The target was cytidine deaminase from Aurantimonas sp. Leaf443, an enzyme that converts cytidine to uridine. The site centred on a strand with accessible backbone groups and hydrophobic side chains, flanked by helices and loops bearing several acidic residues.

Target sequence: MIDDKDRTHLERCVELASDALASGHEPFGSVLVSKDGDVLFEAFNEVGGGDATRHPEFAIARWAAQTLQPDDRAAATVYTSGEHCPMCSAAHAWAGLGRIVYASSSSQLTQWLAELGVAPSPVRPLPINEVAPGVPVDGPVADLAERVRDLHRRKRA

The starting design was an 85-residue minibinder that met this site with two helices: SDRDPNGLTPAERRRRRAERIEFLERVLKGQIKQYAAKLRLLRRLEAAGDDSDDTQQWRRALKRELAPNARFIAKTRRKLAEARR

Computed backbone of the complex, before any changes:
């Protein structure tokens, strides 16, 4: 149930992922949107600087917990270029954030990285709902996932 | 009827406007706080003079974040001004 507004935000996430790549980081980007449609916070991956926990989804969860009232967090949507990892899924749920919409899935990323010869992660690539079963989730979006795949290829080129 | 085209009474319109203003004020404060925190961290890393690859990448990341964060603060200020009209 991904509409045109959702797609617009996902396209922004892909742009942020491209910015992360340009800065020497893994190509991930995420956006926090209020119930009224305001973009409140944007983040991209910052792990290229040696801190592997600097995921955009995690930054969003921490910022939202520190800034927004509980009802505003529950009514907000997080858009992301790639499905939340287990760390980010847990943070999202504990922050009481609402819906997640992703352009590309964890299973897609797992397959892409294997094809590129990247060593397996120390963390199981569990889907969001295996970590946080109550979170509403939509995705992937095929054409946007293809754009994200290209960014991962370019990172390893 | 007191309702506008959106089905809201004058009292409902005033309350929604006040709620939106308060919400945007919280958001703006949070955005400014995050910007200031990143700037302070960048200044500390620059002052330390650590030339390790990890620290250099960290400084570059912080620098790249400052301009987008400033633009985001500016967008929120414009929305707040619009809500106050």
């Amino acid at each position: 149930m991904i509409d045109d507004k959702d797609r617009t935000h996902l396209e922004r996430c892909v742009e942020l992922a491209s910015d992360a790549l340009a800065s020497g980081h893994e190509p991930f980007g995420s956006v926090l949107v209020s119930k009224d449609g305001d973009v409140l916070f944007e983040a991209f991956n910052e792990v290229g600087g040696g801190d592997a926990t600097r995921h955009p989804e995690f930054a969003i969860a921490r910022w939202a917990a520190q800034t927004l009232q509980p009802d505003d967090r529950a009514a907000a949507t997080v858009y992301t270029s790639g499905e939340h990892c287990p760390m980010c899924s847990a943070a999202h749920a504990w922050a009481g954030l609402g819906r997640i919409v992703y352009a590309s899935s964890s299973s897609q990323l797992t397959q892409w990285l294997a094809e590129l010869g990247v060593a397996p992660s120390p963390v199981r690539p569990l889907p969001i709902n295996e970590v946080a079963p109550g979170v509403p989730v939509d995705g992937p979006v095929a054409d946007l996932a293809e754009r994200v795949r290209d960014l991962h290829r370019r990172k390893r080129a | 009827s007191d309702r506008d085209p959106n089905g809201l009474t004058p009292a409902e319109r005033r309350r929604r406007r006040a709620e939106r203003i308060e919400f945007l004020e919280r958001v703006l404060k949070g955005q400014i706080k995050q910007y200031a925190a990143k700037l302070r961290l960048l200044r500390r890393l620059e002052a330390a003079g650590d030339d390790s690859d990890d620290t250099q990448q960290w400084r570059r990341a912080l620098k790249r974040e400052l301009a987008p964060n400033a633009r985001f603060i500016a967008k929120t200020r414009r929305k707040l001004a619009e809500a106050r009209r």

All structures were computed models, and all binding outcomes were predicted from them rather than measured.

## Design 1

K38R+E65Q amounted to a predicted upgrade in binding over the starting design. Binder Glu65, in helix 2, had lain against the like-charged target Glu46, whereas Gln65 hydrogen-bonded to it and contacted target Phe44. In helix 1, Arg38 gave up the salt bridge from Lys38 to target Glu46. Relief of repulsion probably outweighed that loss, although the changes were not separated. Both were carried forward.

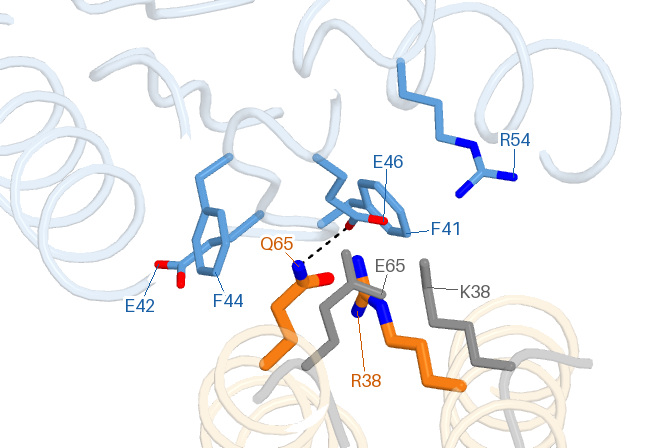
E65Q and K38R near target Glu42, Phe44 and Glu46, with old side chains gray, new ones orange and target residues blue. These views use one predicted model apiece and draw its polar contacts as dashes; the discussion ignores those that don't recur across predictions.

## Design 2

Compared with the best design so far, the binder carrying Q31I+K79R showed a large loss of predicted affinity. Binder Gln31 (helix 1) had hydrogen-bonded to the backbone of target Leu40, and Lys79 (helix 2) had paired with target Asp38. The new binder could not be placed reliably, so contacts could not explain the loss. Neither change was kept.

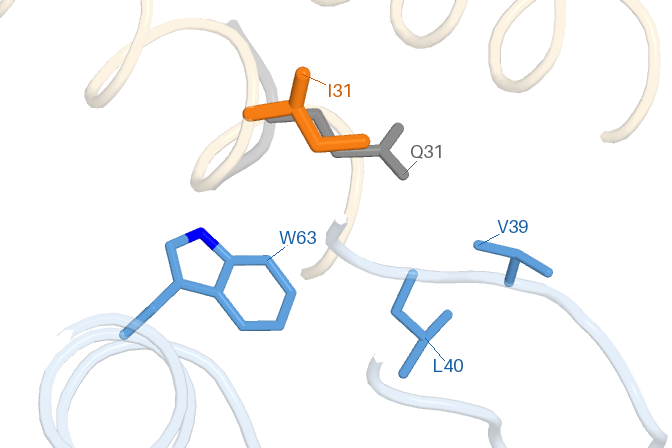
Q31I beside target Val39, Leu40 and Trp63.

## Design 3

The modelled complex suggested that R60Q+P68D, both in helix 2, left binding about the same. Binder Arg60 had only grazed the target, and Gln60 made no lasting contact. Asp68, replacing a marginal proline contact, formed a salt bridge with target Arg12 but approached target Glu42, so attraction and repulsion may have cancelled. The pair was dropped.

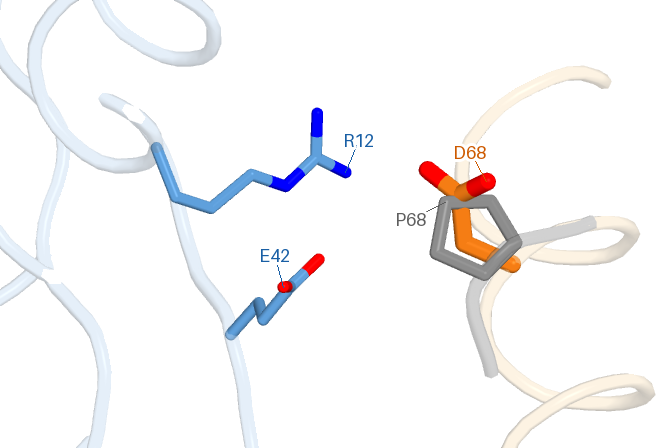
P68D with target Arg12 and Glu42.

## Design 4

D54H+F72N counted as a predicted improvement in binding. In helix 2, His54 rested on target loop residues Gly49 and Gly50, where Asp54 had lacked a stable partner. Binder Phe72 had lain against target Val39 and Glu42, while Asn72 hydrogen-bonded to Glu42. Binder Gln65 also gained a bond to the backbone of target Phe44. Either change could have been responsible, and this became the best design so far.

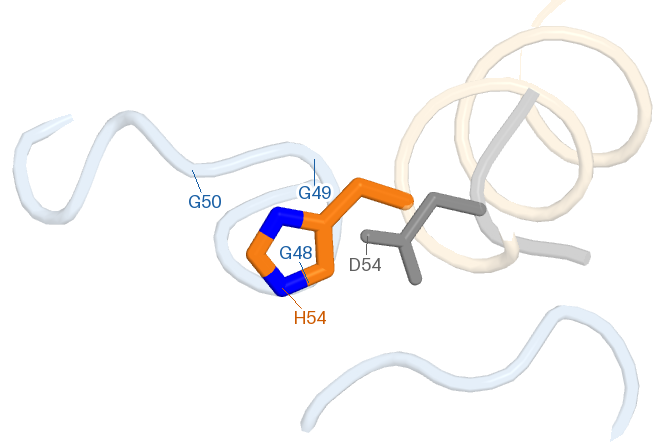
D54H beside target Gly48, Gly49 and Gly50.

## Design 5

Relative to design 4, the binder with F23T+R60H showed far lower computed affinity and was discarded. Phe23, in helix 1, had covered target Ser34, Leu40 and Asp72, but the smaller Thr23 only hydrogen-bonded to Asp72. Binder His60 lost the contact that Arg60 now made with target Ser23. Lost aromatic packing was a plausible cause, though not tested alone.

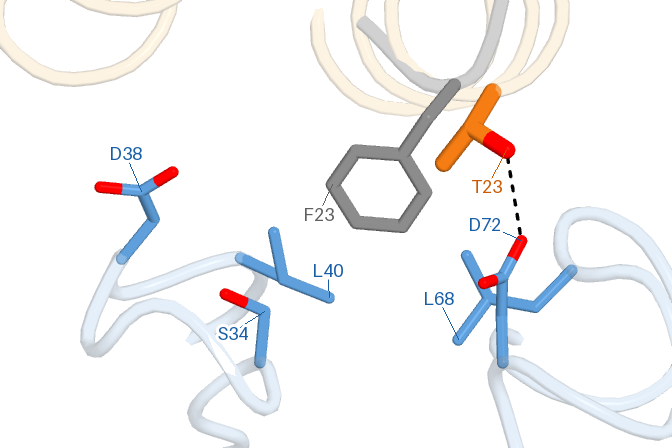
F23T among target Ser34, Leu40 and Asp72.

## Design 6

Modelling suggested that G30M+R38I, both in helix 1, greatly loosened binding. The backbone of binder Gly30 had hydrogen-bonded to target Trp63, and Arg38 by now bonded to the backbone of target Glu42. Methionine may have crowded a close approach, and an isoleucine side chain cannot hydrogen-bond, but no dependable model emerged to check either idea. Both were rejected.

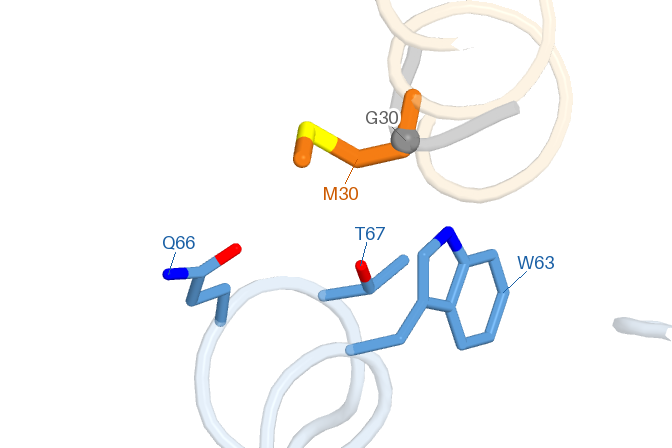
G30M near target Trp63, Gln66 and Thr67.

## Design 7

Q57E+Q65D represented a large predicted downgrade and was not retained. Gln57, in helix 2, had contacted target Gly24 and made a backbone hydrogen bond with His25, whereas Glu57 only brushed that region. Binder Asp65 lost both hydrogen bonds of Gln65 and returned a negative charge to the vicinity of target Glu46, probably renewing the repulsion.

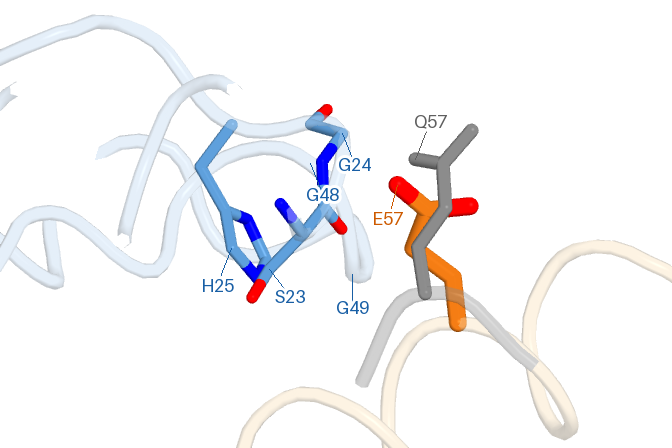
Q57E near target Gly24, His25, Gly48 and Gly49.

## Design 8

Against the best design so far, Q31L+W58R produced essentially no change in predicted affinity. Binder Leu31 exchanged the bond to the target Leu40 backbone for contact with target Trp63, which may have compensated. In helix 2, Trp58 had leaned on target Arg54, while Arg58 lay against target Gly49. Neither was adopted.

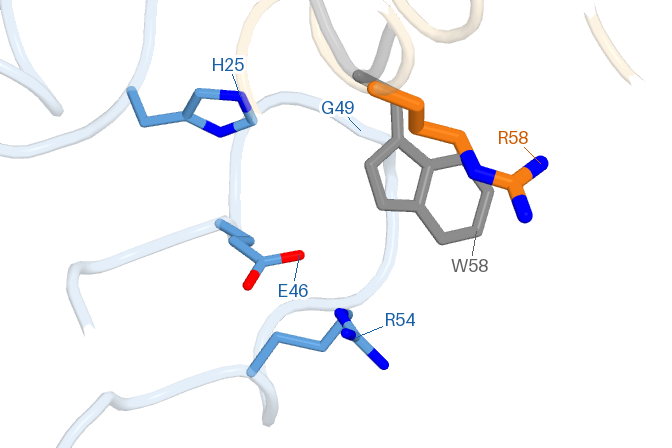
W58R with target His25, Glu46, Gly49 and Arg54.

## Design 9

The model indicated that R64K, in helix 2, neither tightened nor loosened binding. Lysine lost the hydrogen bond to target Ser23 but kept contact with target Phe44 and reached Asp19, suggesting that either long, basic side chain suited this position. Binder Arg64 stayed.

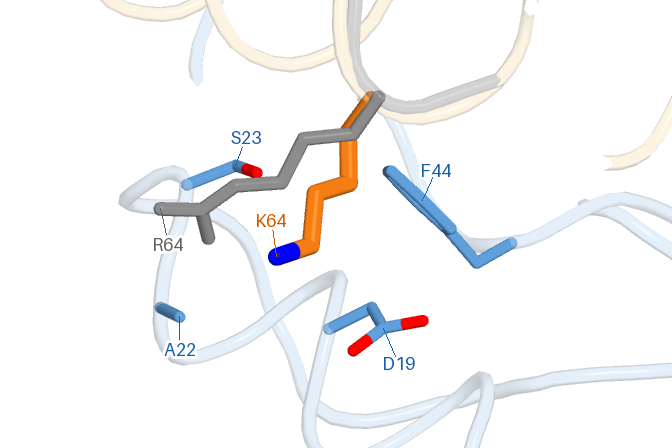
R64K beside target Asp19, Ser23 and Phe44.

## Design 10

R26Q was a neutral change for predicted binding and was not kept. Arg26, in helix 1, had rested on target Gln69, which Gln26 merely skimmed. That contact may have mattered little, or a new salt bridge between binder Arg64 and target Asp19 may have offset its loss.

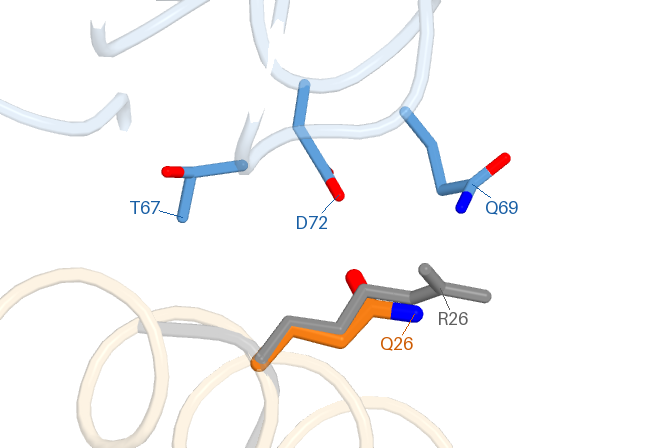
R26Q near target Thr67, Gln69 and Asp72.

## Design 11

In comparison with design 4, the binder carrying R20E+Q31K showed a steep fall in predicted affinity. Arg20, in helix 1, had formed salt bridges with target Asp36 and Asp38. Glu20 held no contact, presumably because this acidic loop repelled it. Binder Lys31 also bonded to the target backbone at Val39 instead of Leu40, so the charge reversal could not be blamed alone. Both were discarded.

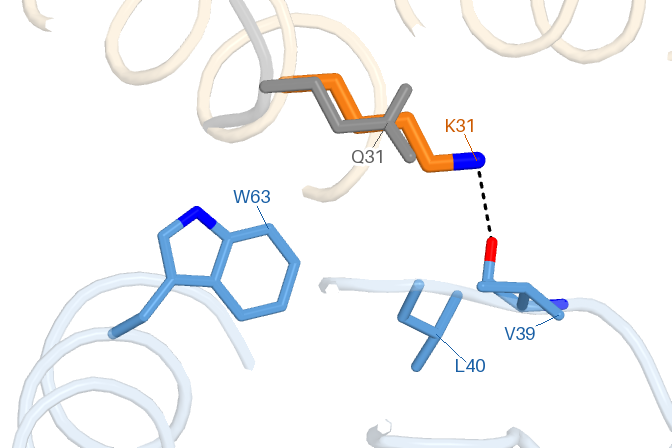
Q31K with target Val39, Leu40 and Trp63.

## Design 12

The modelled complex suggested that K79Y weakened binding. Binder Tyr79 still touched target Asp38 but could not form the salt bridge, and hydrogen bonds from binder Gln65 and Asn72 to the target strand also disappeared. Positive charge therefore seemed useful here, and Lys79 was retained.

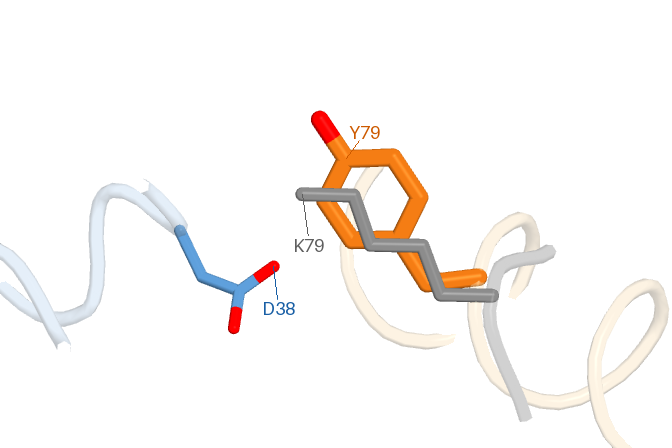
K79Y beside target Asp38.

## Design 13

Q31H+Q65E amounted to a severe downgrade in computed binding and was rejected. Binder His31 preserved the bond to the target Leu40 backbone and added contacts with target Phe41 and Trp63. Binder Glu65 lost the glutamine's hydrogen bonds and again lay near target Glu46, and the whole binder shifted. A new salt bridge from Glu65 to target Arg54 apparently failed to compensate.

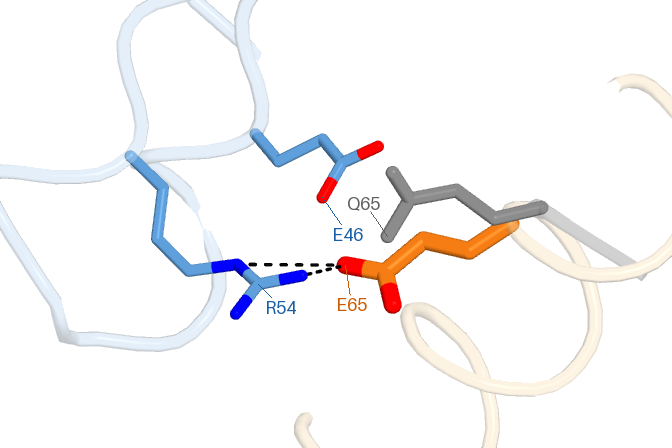
Q65E near target Glu46 and Arg54, with the old binder superimposed on the new pose.

## Design 14

Beside the best design so far, the binder with Q57F+Q65M showed similar predicted affinity. Binder Phe57 kept the loop contacts of Gln57 and added target Gly48. Met65 replaced hydrogen bonds with packing along target Glu42, Ala43 and Phe44, hinting that an uncharged alternative was tolerated. The pair was not carried forward.

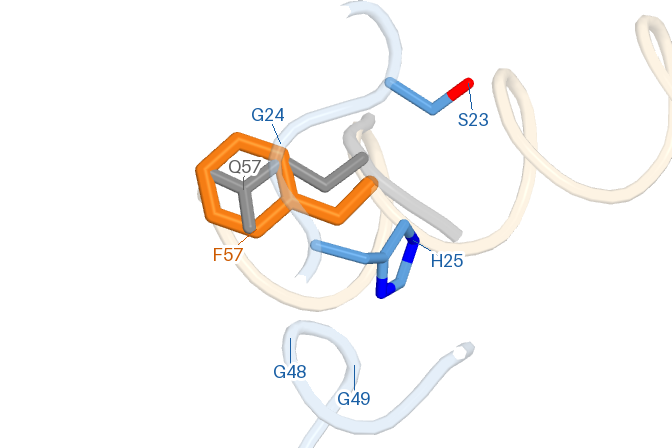
Q57F among target Gly24, His25 and Gly48.

## Design 15

Modelling suggested that Q57N tightened binding relative to design 4. Binder Asn57 kept the backbone bond with target His25 and added hydrogen bonds to the backbones of target Gly24 and Gly48. One methylene shorter than glutamine, it apparently placed its amide where it could bridge both segments. Binder Arg64 also traded its bond with target Ser23 for a salt bridge with Asp19. This became the best design so far.

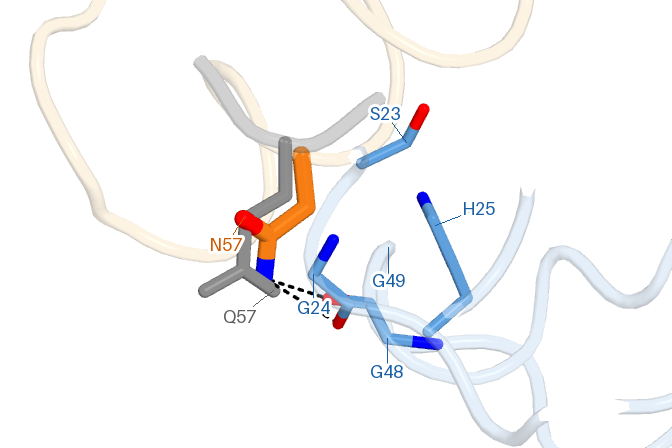
Q57N among target Gly24, His25 and Gly48.

## Design 16

E46I+W58Y was predicted to be neutral for binding and was not adopted. Binder position 46, in helix 1, made no persistent contact with either side chain. Binder Tyr58 lay against target Arg54 as tryptophan had, adding a hydrogen bond without evident benefit.

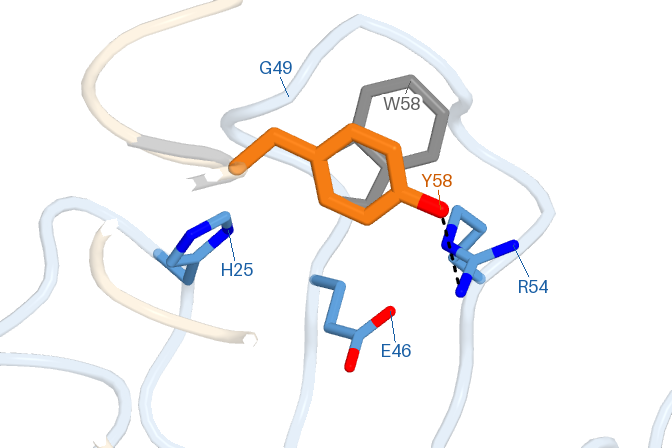
W58Y near target His25, Glu46 and Arg54.

## Design 17

Compared with design 15, the binder carrying W58Y+N72M lost predicted affinity and was set aside. Binder Met72 exchanged the hydrogen bond to target Glu42 for contacts with Val39, Leu40 and Phe41. This time binder Tyr58 left target Arg54 for His25 and Glu46, and binder Asn57 lost two hydrogen bonds. Because W58Y had been tolerated in design 16, N72M was the likelier cause.

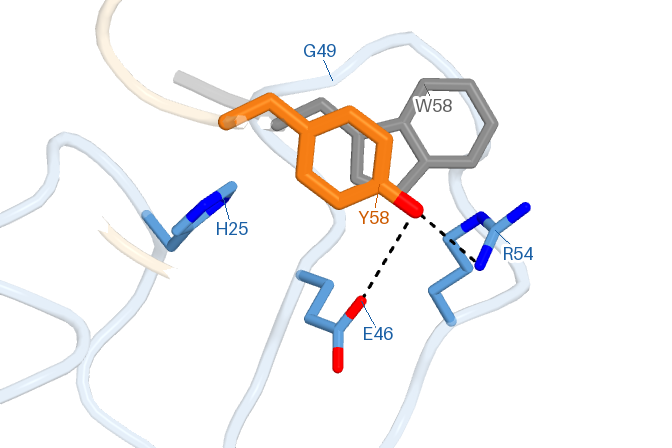
W58Y with target His25, Glu46, Gly49 and Arg54.

## Overall outcome

Design 15 was the best overall. It carried K38R+D54H+Q57N+E65Q+F72N, had a confidently modelled interface, and was predicted to bind far better than the starting design.

Final sequence: SDRDPNGLTPAERRRRRAERIEFLERVLKGQIKQYAARLRLLRRLEAAGDDSDHTQNWRRALKRQLAPNARNIAKTRRKLAEARR

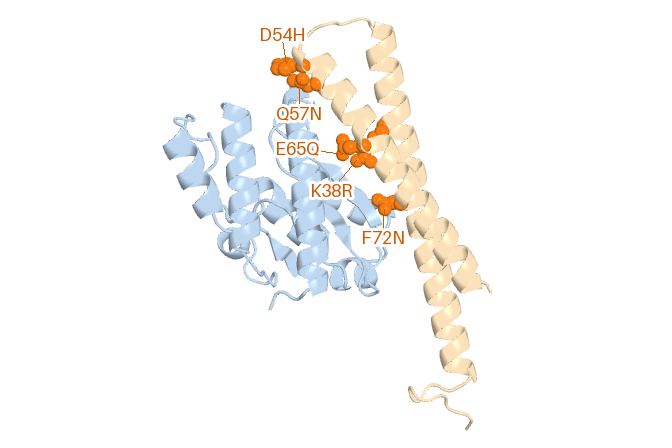
The final complex, with the target pale blue, the binder pale orange and side chains that differ from the start as orange spheres.

The predictions favored neutral amides along binder helix 2: Asn57 bonding to the target backbone at Gly24 and Gly48, Gln65 to target Phe44 and Glu46, and Asn72 to target Glu42. Only the benefit of Asn57 was shown in isolation. The favored interface also paired binder Arg20 and Lys79 with the acidic loop holding target Asp36 and Asp38, set the aromatic Phe23 against target Leu40, kept the small Gly30 beside target Trp63, and laid His54 over target Gly49 and Gly50. Binder positions 26, 58 and 64 accepted some variation.

The models argued most consistently against an acidic residue at binder position 65, next to target Glu46. They also disfavored losing the charge at binder position 79 and, on the weaker evidence of paired changes, an acid at 20, a small side chain at 23, bulk at 30 or methionine at 72. Binder Gln31 appeared safest left alone, since only leucine replaced it without an accompanying loss of predicted affinity.